The starting design is a nanobody (VHH) set against a largely helical face of its target, a TetR family transcriptional regulator from Alphaproteobacteria. The target sequence may be just one domain of the protein.

Target: MGRPSFRYKIIESGMQTVHERGFAGTGLREITAAAGVAQGSFTNHFSSKEEFGVAILDHYFDRLREVIAATLQDQSRTPAARLYAYFDAITDLLEQSGWRFGCLAGNMSLEASETSERLRERLVEIFAEWTQPFADAVRETQAAGASSPDADPDEAGAALLEAWHGAMLRMKVDRSAAPLRRFRHIILPAIVGPAPA

Starting design: EVQLVESGGGLVQTGGSLRLSCTASGSISRFLSMGWYRQVPGTQYELVAGIYLLLPPTYEDSVKGRFTISRDNAKNTLYLQMNSLKPEDTGMYYCAGRRSVDEPASWGQGTQVTVSS

The two are predicted to dock like this:
Amino acid sequence: MGRPSFRYKIIESGMQTVHERGFAGTGLREITAAAGVAQGSFTNHFSSKEEFGVAILDHYFDRLREVIAATLQDQSRTPAARLYAYFDAITDLLEQSGWRFGCLAGNMSLEASETSERLRERLVEIFAEWTQPFADAVRETQAAGASSPDADPDEAGAALLEAWHGAMLRMKVDRSAAPLRRFRHIILPAIVGPAPA
Amino acid sequence: EVQLVESGGGLVQTGGSLRLSCTASGSISRFLSMGWYRQVPGTQYELVAGIYLLLPPTYEDSVKGRFTISRDNAKNTLYLQMNSLKPEDTGMYYCAGRRSVDEPASWGQGTQVTVSS
Repeated sequence: MGRPSFRYKIIESGMQTVHERGFAGTGLREITAAAGVAQGSFTNHFSSKEEFGVAILDHYFDRLREVIAATLQDQSRTPAARLYAYFDAITDLLEQSGWRFGCLAGNMSLEASETSERLRERLVEIFAEWTQPFADAVRETQAAGASSPDADPDEAGAALLEAWHGAMLRMKVDRSAAPLRRFRHIILPAIVGPAPA
Repeated sequence: EVQLVESGGGLVQTGGSLRLSCTASGSISRFLSMGWYRQVPGTQYELVAGIYLLLPPTYEDSVKGRFTISRDNAKNTLYLQMNSLKPEDTGMYYCAGRRSVDEPASWGQGTQVTVSS
């Protein structure tokens, strides 16, 4: 058993590097150098770059589950307020970074879908789980009369997450909050009603 | 309420190194963001380095390549490794963190860093 610091260091530092430079653009030597470990330490913990890719996605999504729990699953808020709180929390982080980097899972999905079946399959699972709390919150806004009951909440929840990733794509290119503001002020209210007072 | 306590400051010569520590009374793994700020008396706080739950760390331009922010979730401790220190790095260094968008940031009391010529 390696000390918790070696495997964790490789995942943490490697995840940061992949987030900044992309998965395909990050080599194993670069990952180990960033972690401050010998290159042989990588092969002690991961059989391939692909296995490492799954590990950083899992690590990233574990962190994302904390945000989901604190916002989308916060029962002290109305269902609409939960949705606004989620996107506001992420927007706050993106502002602190200067509107850069976007979502690690989103970035890797654009790179990996044609180059790694294992990464693609894990991302399918991640997006399915990620979508569910959005769909649940949309369903609750409809039941509360805050939004139209005409849309299938499962489809609407998926569409929210898809549109958000599109907004972040443009945010990264433009180095600007404007795409996120368009999502916040046009897309989100169209689906779940106006921001709570 | 999570309390943050800084340590590791001191007097060091130009070119030297220091490692600042910020120990939390509770889990730091749930913080959306944490960071190190510095202030020369009579000036505004300056974000030196930030570490985020969902984003890569960020650094103020003048410290890039010299300073490294990191955290150890098992010890509930945030670190700032400061290498190649310069006199302009002198100031009071504060650890701060935010657990949710609805709460104000928690701040430590600060630790003094003094870099002599």

All structures here are computed, and every change in binding reflects how a structure prediction model rates the interface, with nothing measured. Residues are numbered sequentially along each chain, without an antibody scheme, and substitutions are always in the binder.

CDR2 makes most of the initial contacts. Its Y52, L53, L54 and L55 lie against the target around R63, L93 and Q96, while its P56 and P57 reach the target's Q16, H19, E20 and F101. From CDR3, V101 rests on target A89 and D102 forms a salt bridge with target R77.

The first candidate is L32F+Y52R+L54V. In the starting design, L32 of CDR1 grazes target V67, A89 and L93, Y52 lies against target L93 and Q96, and L54 nestles among target Y60, R63, L64 and L93. The candidate is far less likely to bind, by the model, which cannot place it with confidence. Valine may be too short for the leucine's site, or arginine may sit poorly beside target L93, but the effects cannot be separated.

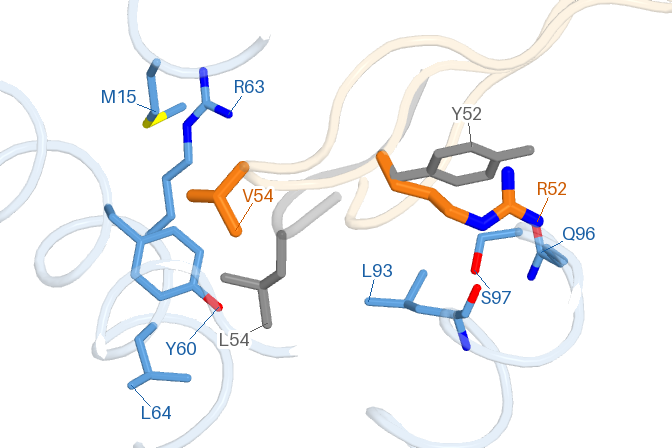
L54V and Y52R, laid onto the earlier design's pose near target Y60, R63, L64, L93 and Q96, with old side chains gray, new ones orange and target residues blue. Dashes in these pictures mark polar contacts in a single prediction; some don't hold up in repeat predictions, and the text doesn't count them.

R99E reverses the charge of a CDR3 residue that has no lasting contact with the target. It scores far below the starting design and has no reliable pose. The contacts do not explain this, though an effect on loop shape or overall charge is possible.

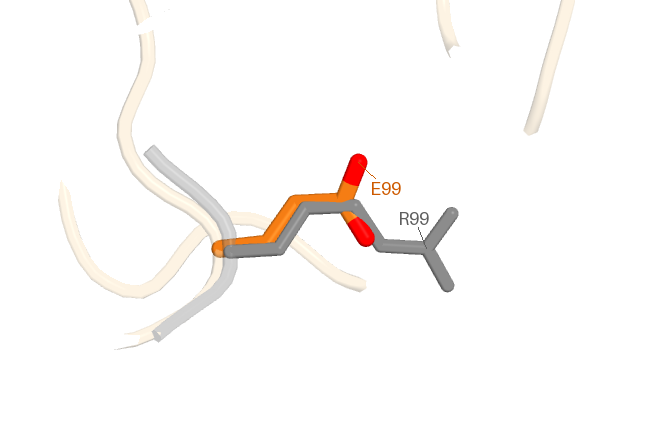
R99E, with no target residue close enough to draw.

Y52N+L53Y changes neighbors in CDR2. Y52 leans on target L93 and Q96, and L53 lies against target R63 with a backbone hydrogen bond to it. This candidate is more likely to bind, by the model, and becomes the running best. N52 stays against target L93 and hydrogen bonds to its backbone and to target Q96. Y53 keeps the packing on target R63 and adds a hydrogen bond to target E66, while the backbone of binder M34 bonds to target Q96. The pair probably helps by satisfying polar groups while preserving packing, though neither substitution is tested alone.

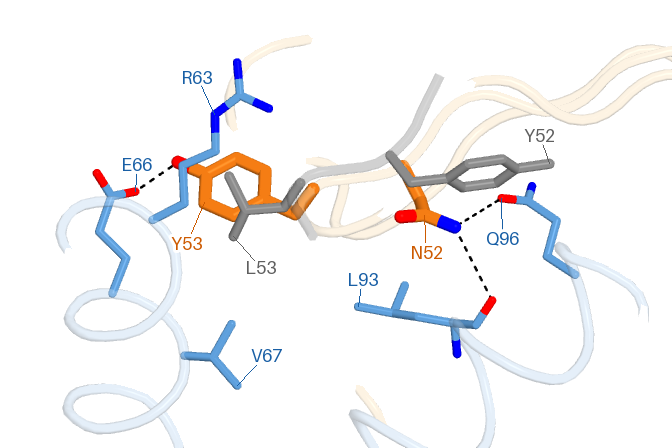
L53Y and Y52N beside target R63, E66, V67, L93 and Q96.

V101G+D102E alters CDR3, where V101 now rests on target A85, D88 and A89 and D102 pairs with target R77. It scores about level with the running best and is not kept. G101 only brushes target A89 and D92, and E102 retains the salt bridge. The valine's packing seems to contribute little here, and either acid can reach the arginine.

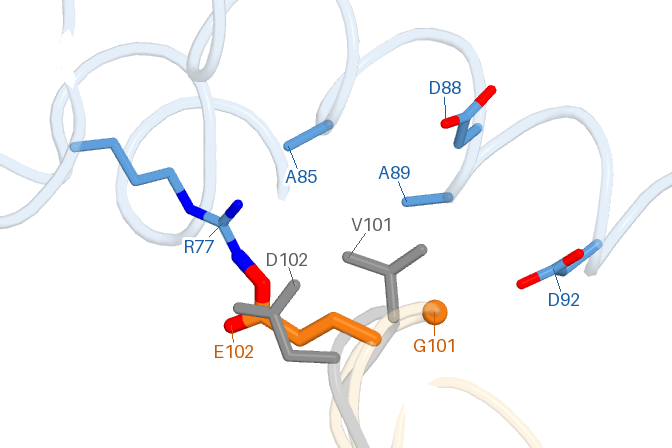
V101G and D102E near target R77, A85, D88, A89 and D92.

L54W puts tryptophan in place of the leucine lodged among target Y60, R63, L64 and L93. By the model, binding is much less likely, and no dependable pose emerges. The site probably fits leucine closely and lacks room for a large ring system.

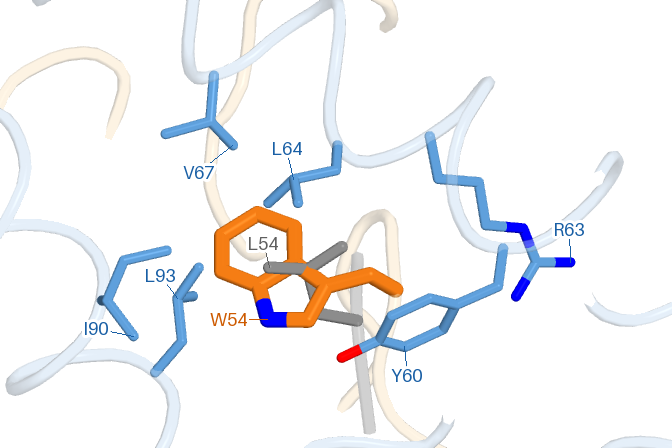
L54W among target Y60, R63, L64, V67, I90 and L93.

S33Y replaces a CDR1 serine that only skims target L93 and Q96. It scores above the running best and is carried forward. Y33 presses against both residues, so the ring plausibly fills space the serine left open. Elsewhere, the backbone of binder I51 gains a hydrogen bond to target Q96, and binder V101 shifts from target A89 to A70 and T71.

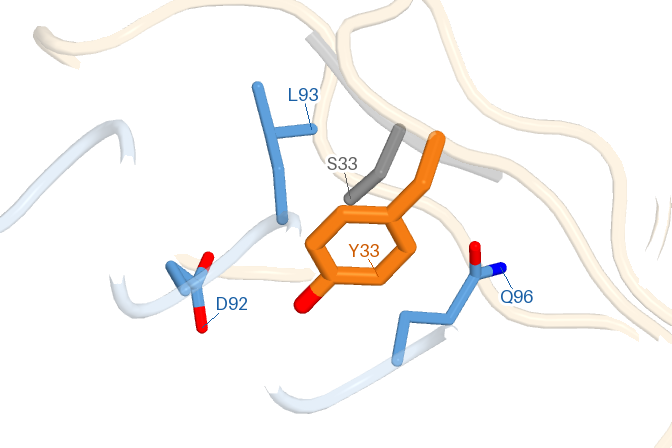
S33Y beside target D92, L93 and Q96.

P56A swaps out the proline that sits against target H19, E20 and F101. The result falls far below the running best, and its placement is uncertain. Proline both supplies a compact packing surface and restricts the backbone, and alanine probably falls short in one or both roles.

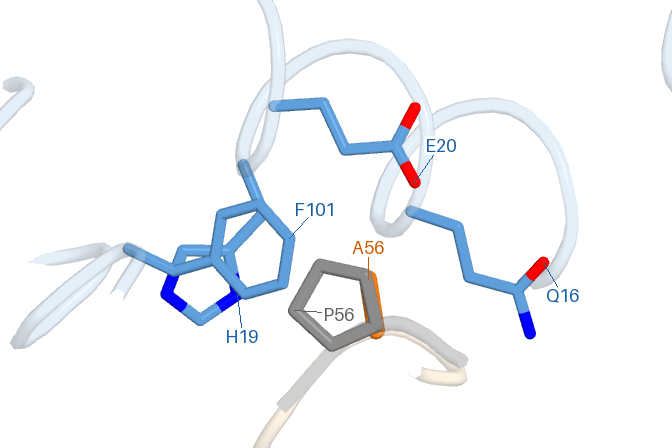
P56A near target Q16, H19, E20 and F101.

In L54Y+D102S, the outgoing leucine contacts target Y60, R63, L64 and L93, and the outgoing aspartate bridges to target R77 while lying near the like-charged target D74. The candidate is far less likely to bind, by the model, and has no trustworthy pose. The L54W result suggests that an aromatic ring at 54 could account for this, although serine also gives up the salt bridge.

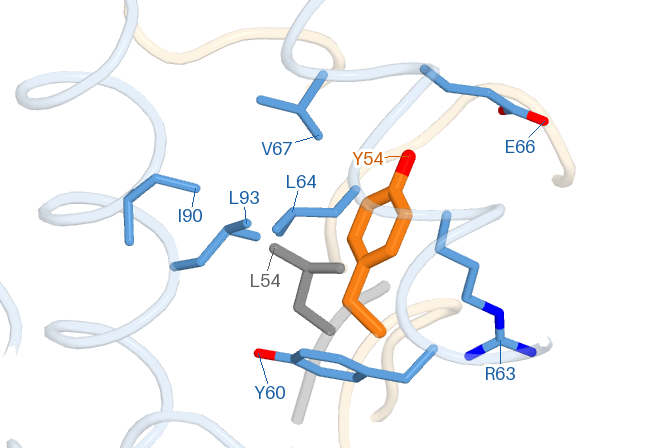
L54Y, laid onto the earlier design's pose, among target Y60, R63, L64, V67, I90 and L93.

I51T+P56L changes I51, whose backbone bonds to target Q96, and P56, which meets target H19, E20 and F101. It scores far below the running best, and the model settles on no convincing placement. Together with P56A, this suggests that a nonpolar side chain alone cannot stand in for the proline, though I51T may contribute too.

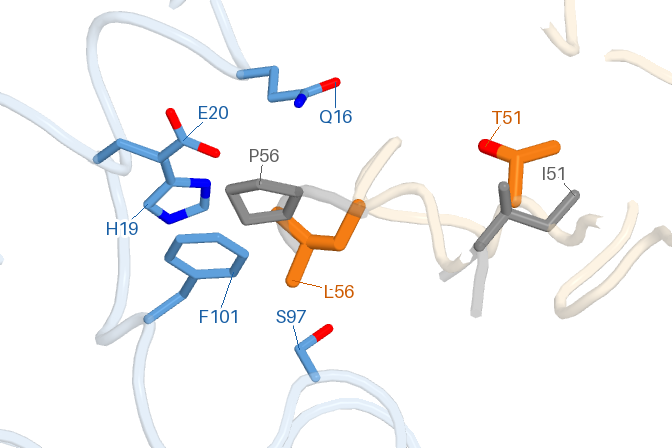
P56L and I51T near target Q16, H19, E20, S97 and F101.

I51Y changes only the isoleucine with the backbone bond to target Q96. The candidate is about as likely to bind as the running best, by the model, and is set aside. Y51 just grazes target R63. Binder M34 and L47 lose their contacts with target Q96, and binder Y33 leaves target L93. Meanwhile binder L32 settles on target V67 and L93, and binder V101 on target D92, so gains and losses may cancel.

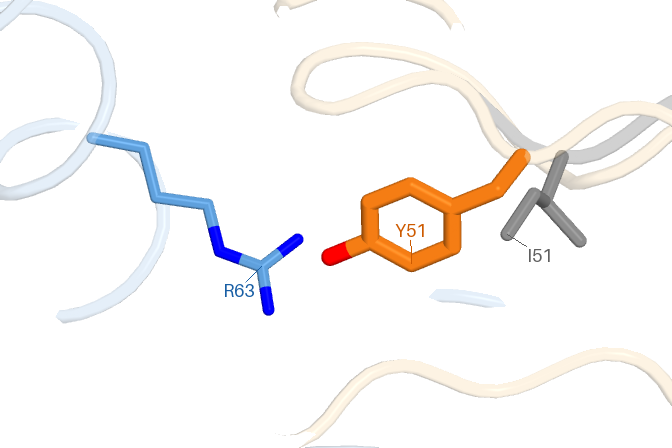
I51Y beside target R63.

G50H+I51L+L55T changes a glycine in faint contact with target Q96, the isoleucine bonded to that residue, and a leucine lying on target L93, L94 and S97. It scores far below the running best. H50 packs against target Q96 and bonds to its backbone, L51 has no consistent contact, and T55 bonds to target S97 and touches target F101. Binder M34, L47 and N52 lose their contacts with target Q96, with N52 bonding to target S97 instead. The histidine may crowd out that network and the threonine gives up nonpolar packing, but neither is isolated as the cause.

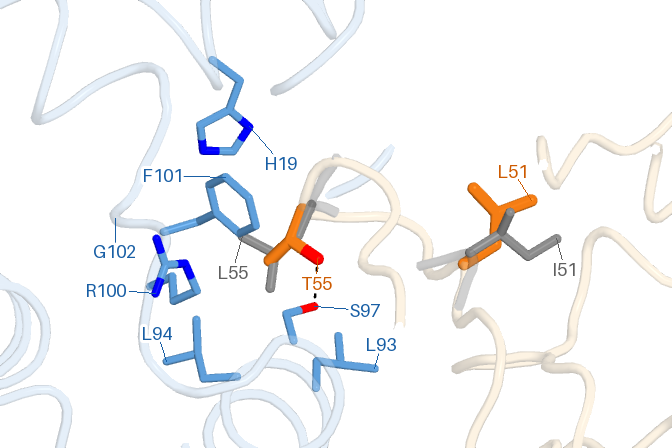
L55T and I51L near target H19, L93, L94, S97 and F101.

R30N+T58S+A105D spans all three CDRs. R30 forms a salt bridge with target E66, T58 rests on target S97, and A105 makes no regular contact. The model makes this candidate more likely to bind, and it becomes the running best. N30 and D105 have no stable contacts, S58 only brushes target Q96 and S97, and binder Y33 moves from target L93 to D92. These contacts do not explain the gain, but the salt bridge from position 30 appears dispensable.

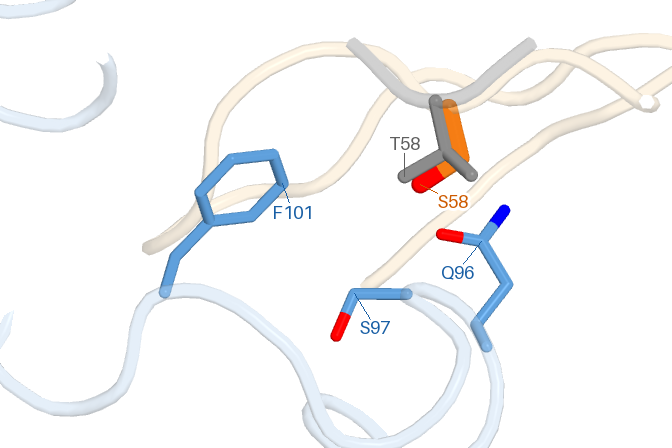
T58S near target Q96, S97 and F101.

N30H+L55V replaces N30, which has no lasting contact, and L55, which covers target L93, L94 and S97. It scores far below the running best. H30 packs on and bonds to target E66, while V55 leaves the target's leucines and touches its H19, S97 and F101. Binder P56 and S58 gain hydrogen bonds to target S97 and Q96 respectively, but binder I51 loses its bond to target Q96 and binder Y33 leaves target D92. The shorter side chain at 55 may unsettle the loop, though N30H could share responsibility.

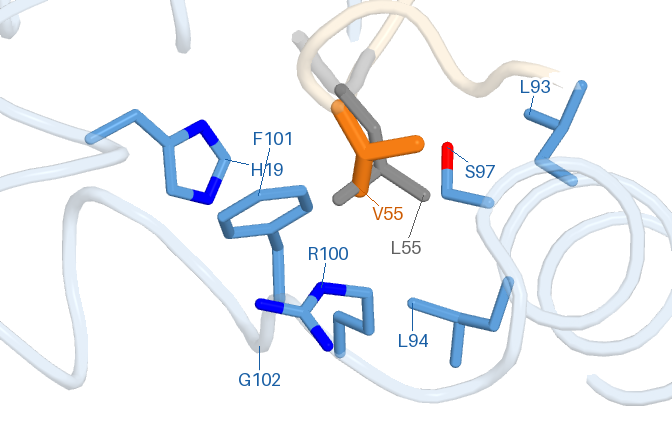
L55V near target H19, L93, L94, S97 and F101.

Y33R+L55T+R98M changes Y33, which lies on target D92 and Q96, L55, on target L93, L94 and S97, and R98, which forms a salt bridge with target D92. It scores roughly even with the running best and is not adopted. R33 keeps the tyrosine's contacts and takes over the salt bridge, M98 packs on target D92, and T55 bonds to target S97. Binder L32 and P56 gain contacts, while binder V101 leaves target A70 and T71. Losing L55 is therefore tolerable in some settings, perhaps because other contacts compensate.

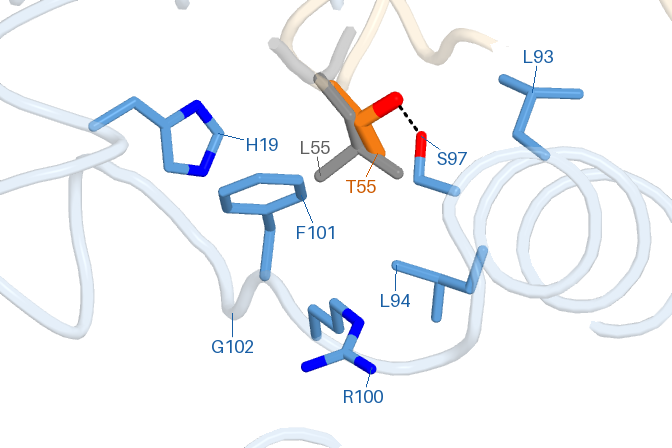
L55T near target H19, L93, L94, S97 and F101.

N52F+Y53L+P56G replaces N52, bonded to target L93 and Q96, Y53, engaged with target R63 and E66, and P56, set against target H19, E20 and F101. It is far less likely to bind, by the model, and no credible pose is found. The new side chains cannot form hydrogen bonds and glycine loosens the backbone, any of which could contribute.

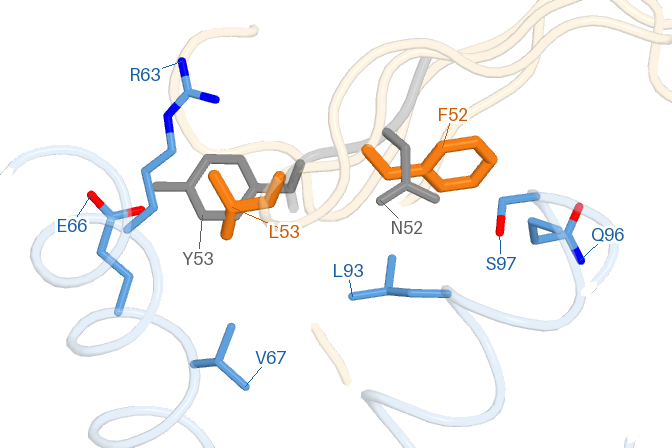
Y53L and N52F near target R63, E66, L93, Q96 and S97.

The best design overall carries R30N+S33Y+Y52N+L53Y+T58S+A105D. It scores far above the starting design, and its interface is predicted with confidence.

Final design: EVQLVESGGGLVQTGGSLRLSCTASGSISNFLYMGWYRQVPGTQYELVAGINYLLPPSYEDSVKGRFTISRDNAKNTLYLQMNSLKPEDTGMYYCAGRRSVDEPDSWGQGTQVTVSS

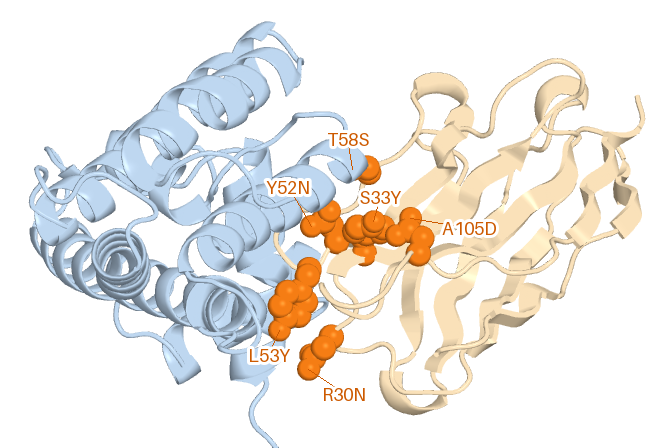
The whole final complex, with the target pale blue, the binder pale orange and side chains that differ from the start as orange spheres.

Against this target, the predictions favor a binder whose CDR2 carries the interface. They favor leucine at 54, among target Y60, R63, L64 and L93, and proline at 56, against target H19, E20 and F101. Asparagine at 52 and tyrosine at 53 are favored as a pair, combining packing with hydrogen bonds to target L93, Q96 and E66. Position 33 does better with tyrosine than serine beside target Q96, and arginine there is tolerated in one combination. Leucine is the safer choice at 55, over target L93 and L94, although threonine can be accommodated. CDR3 seems looser at its contact points, accepting glycine at 101 along with a different acid at 102 facing target R77.

The predictions argue against aromatic rings at 54, replacing P56, and glutamate at 99. More tentatively, they disfavor bulk at 50 and valine at 54 or 55, each seen only alongside other substitutions. New hydrogen bonds alone are a poor guide, since some candidates that gain them are predicted to bind far less well.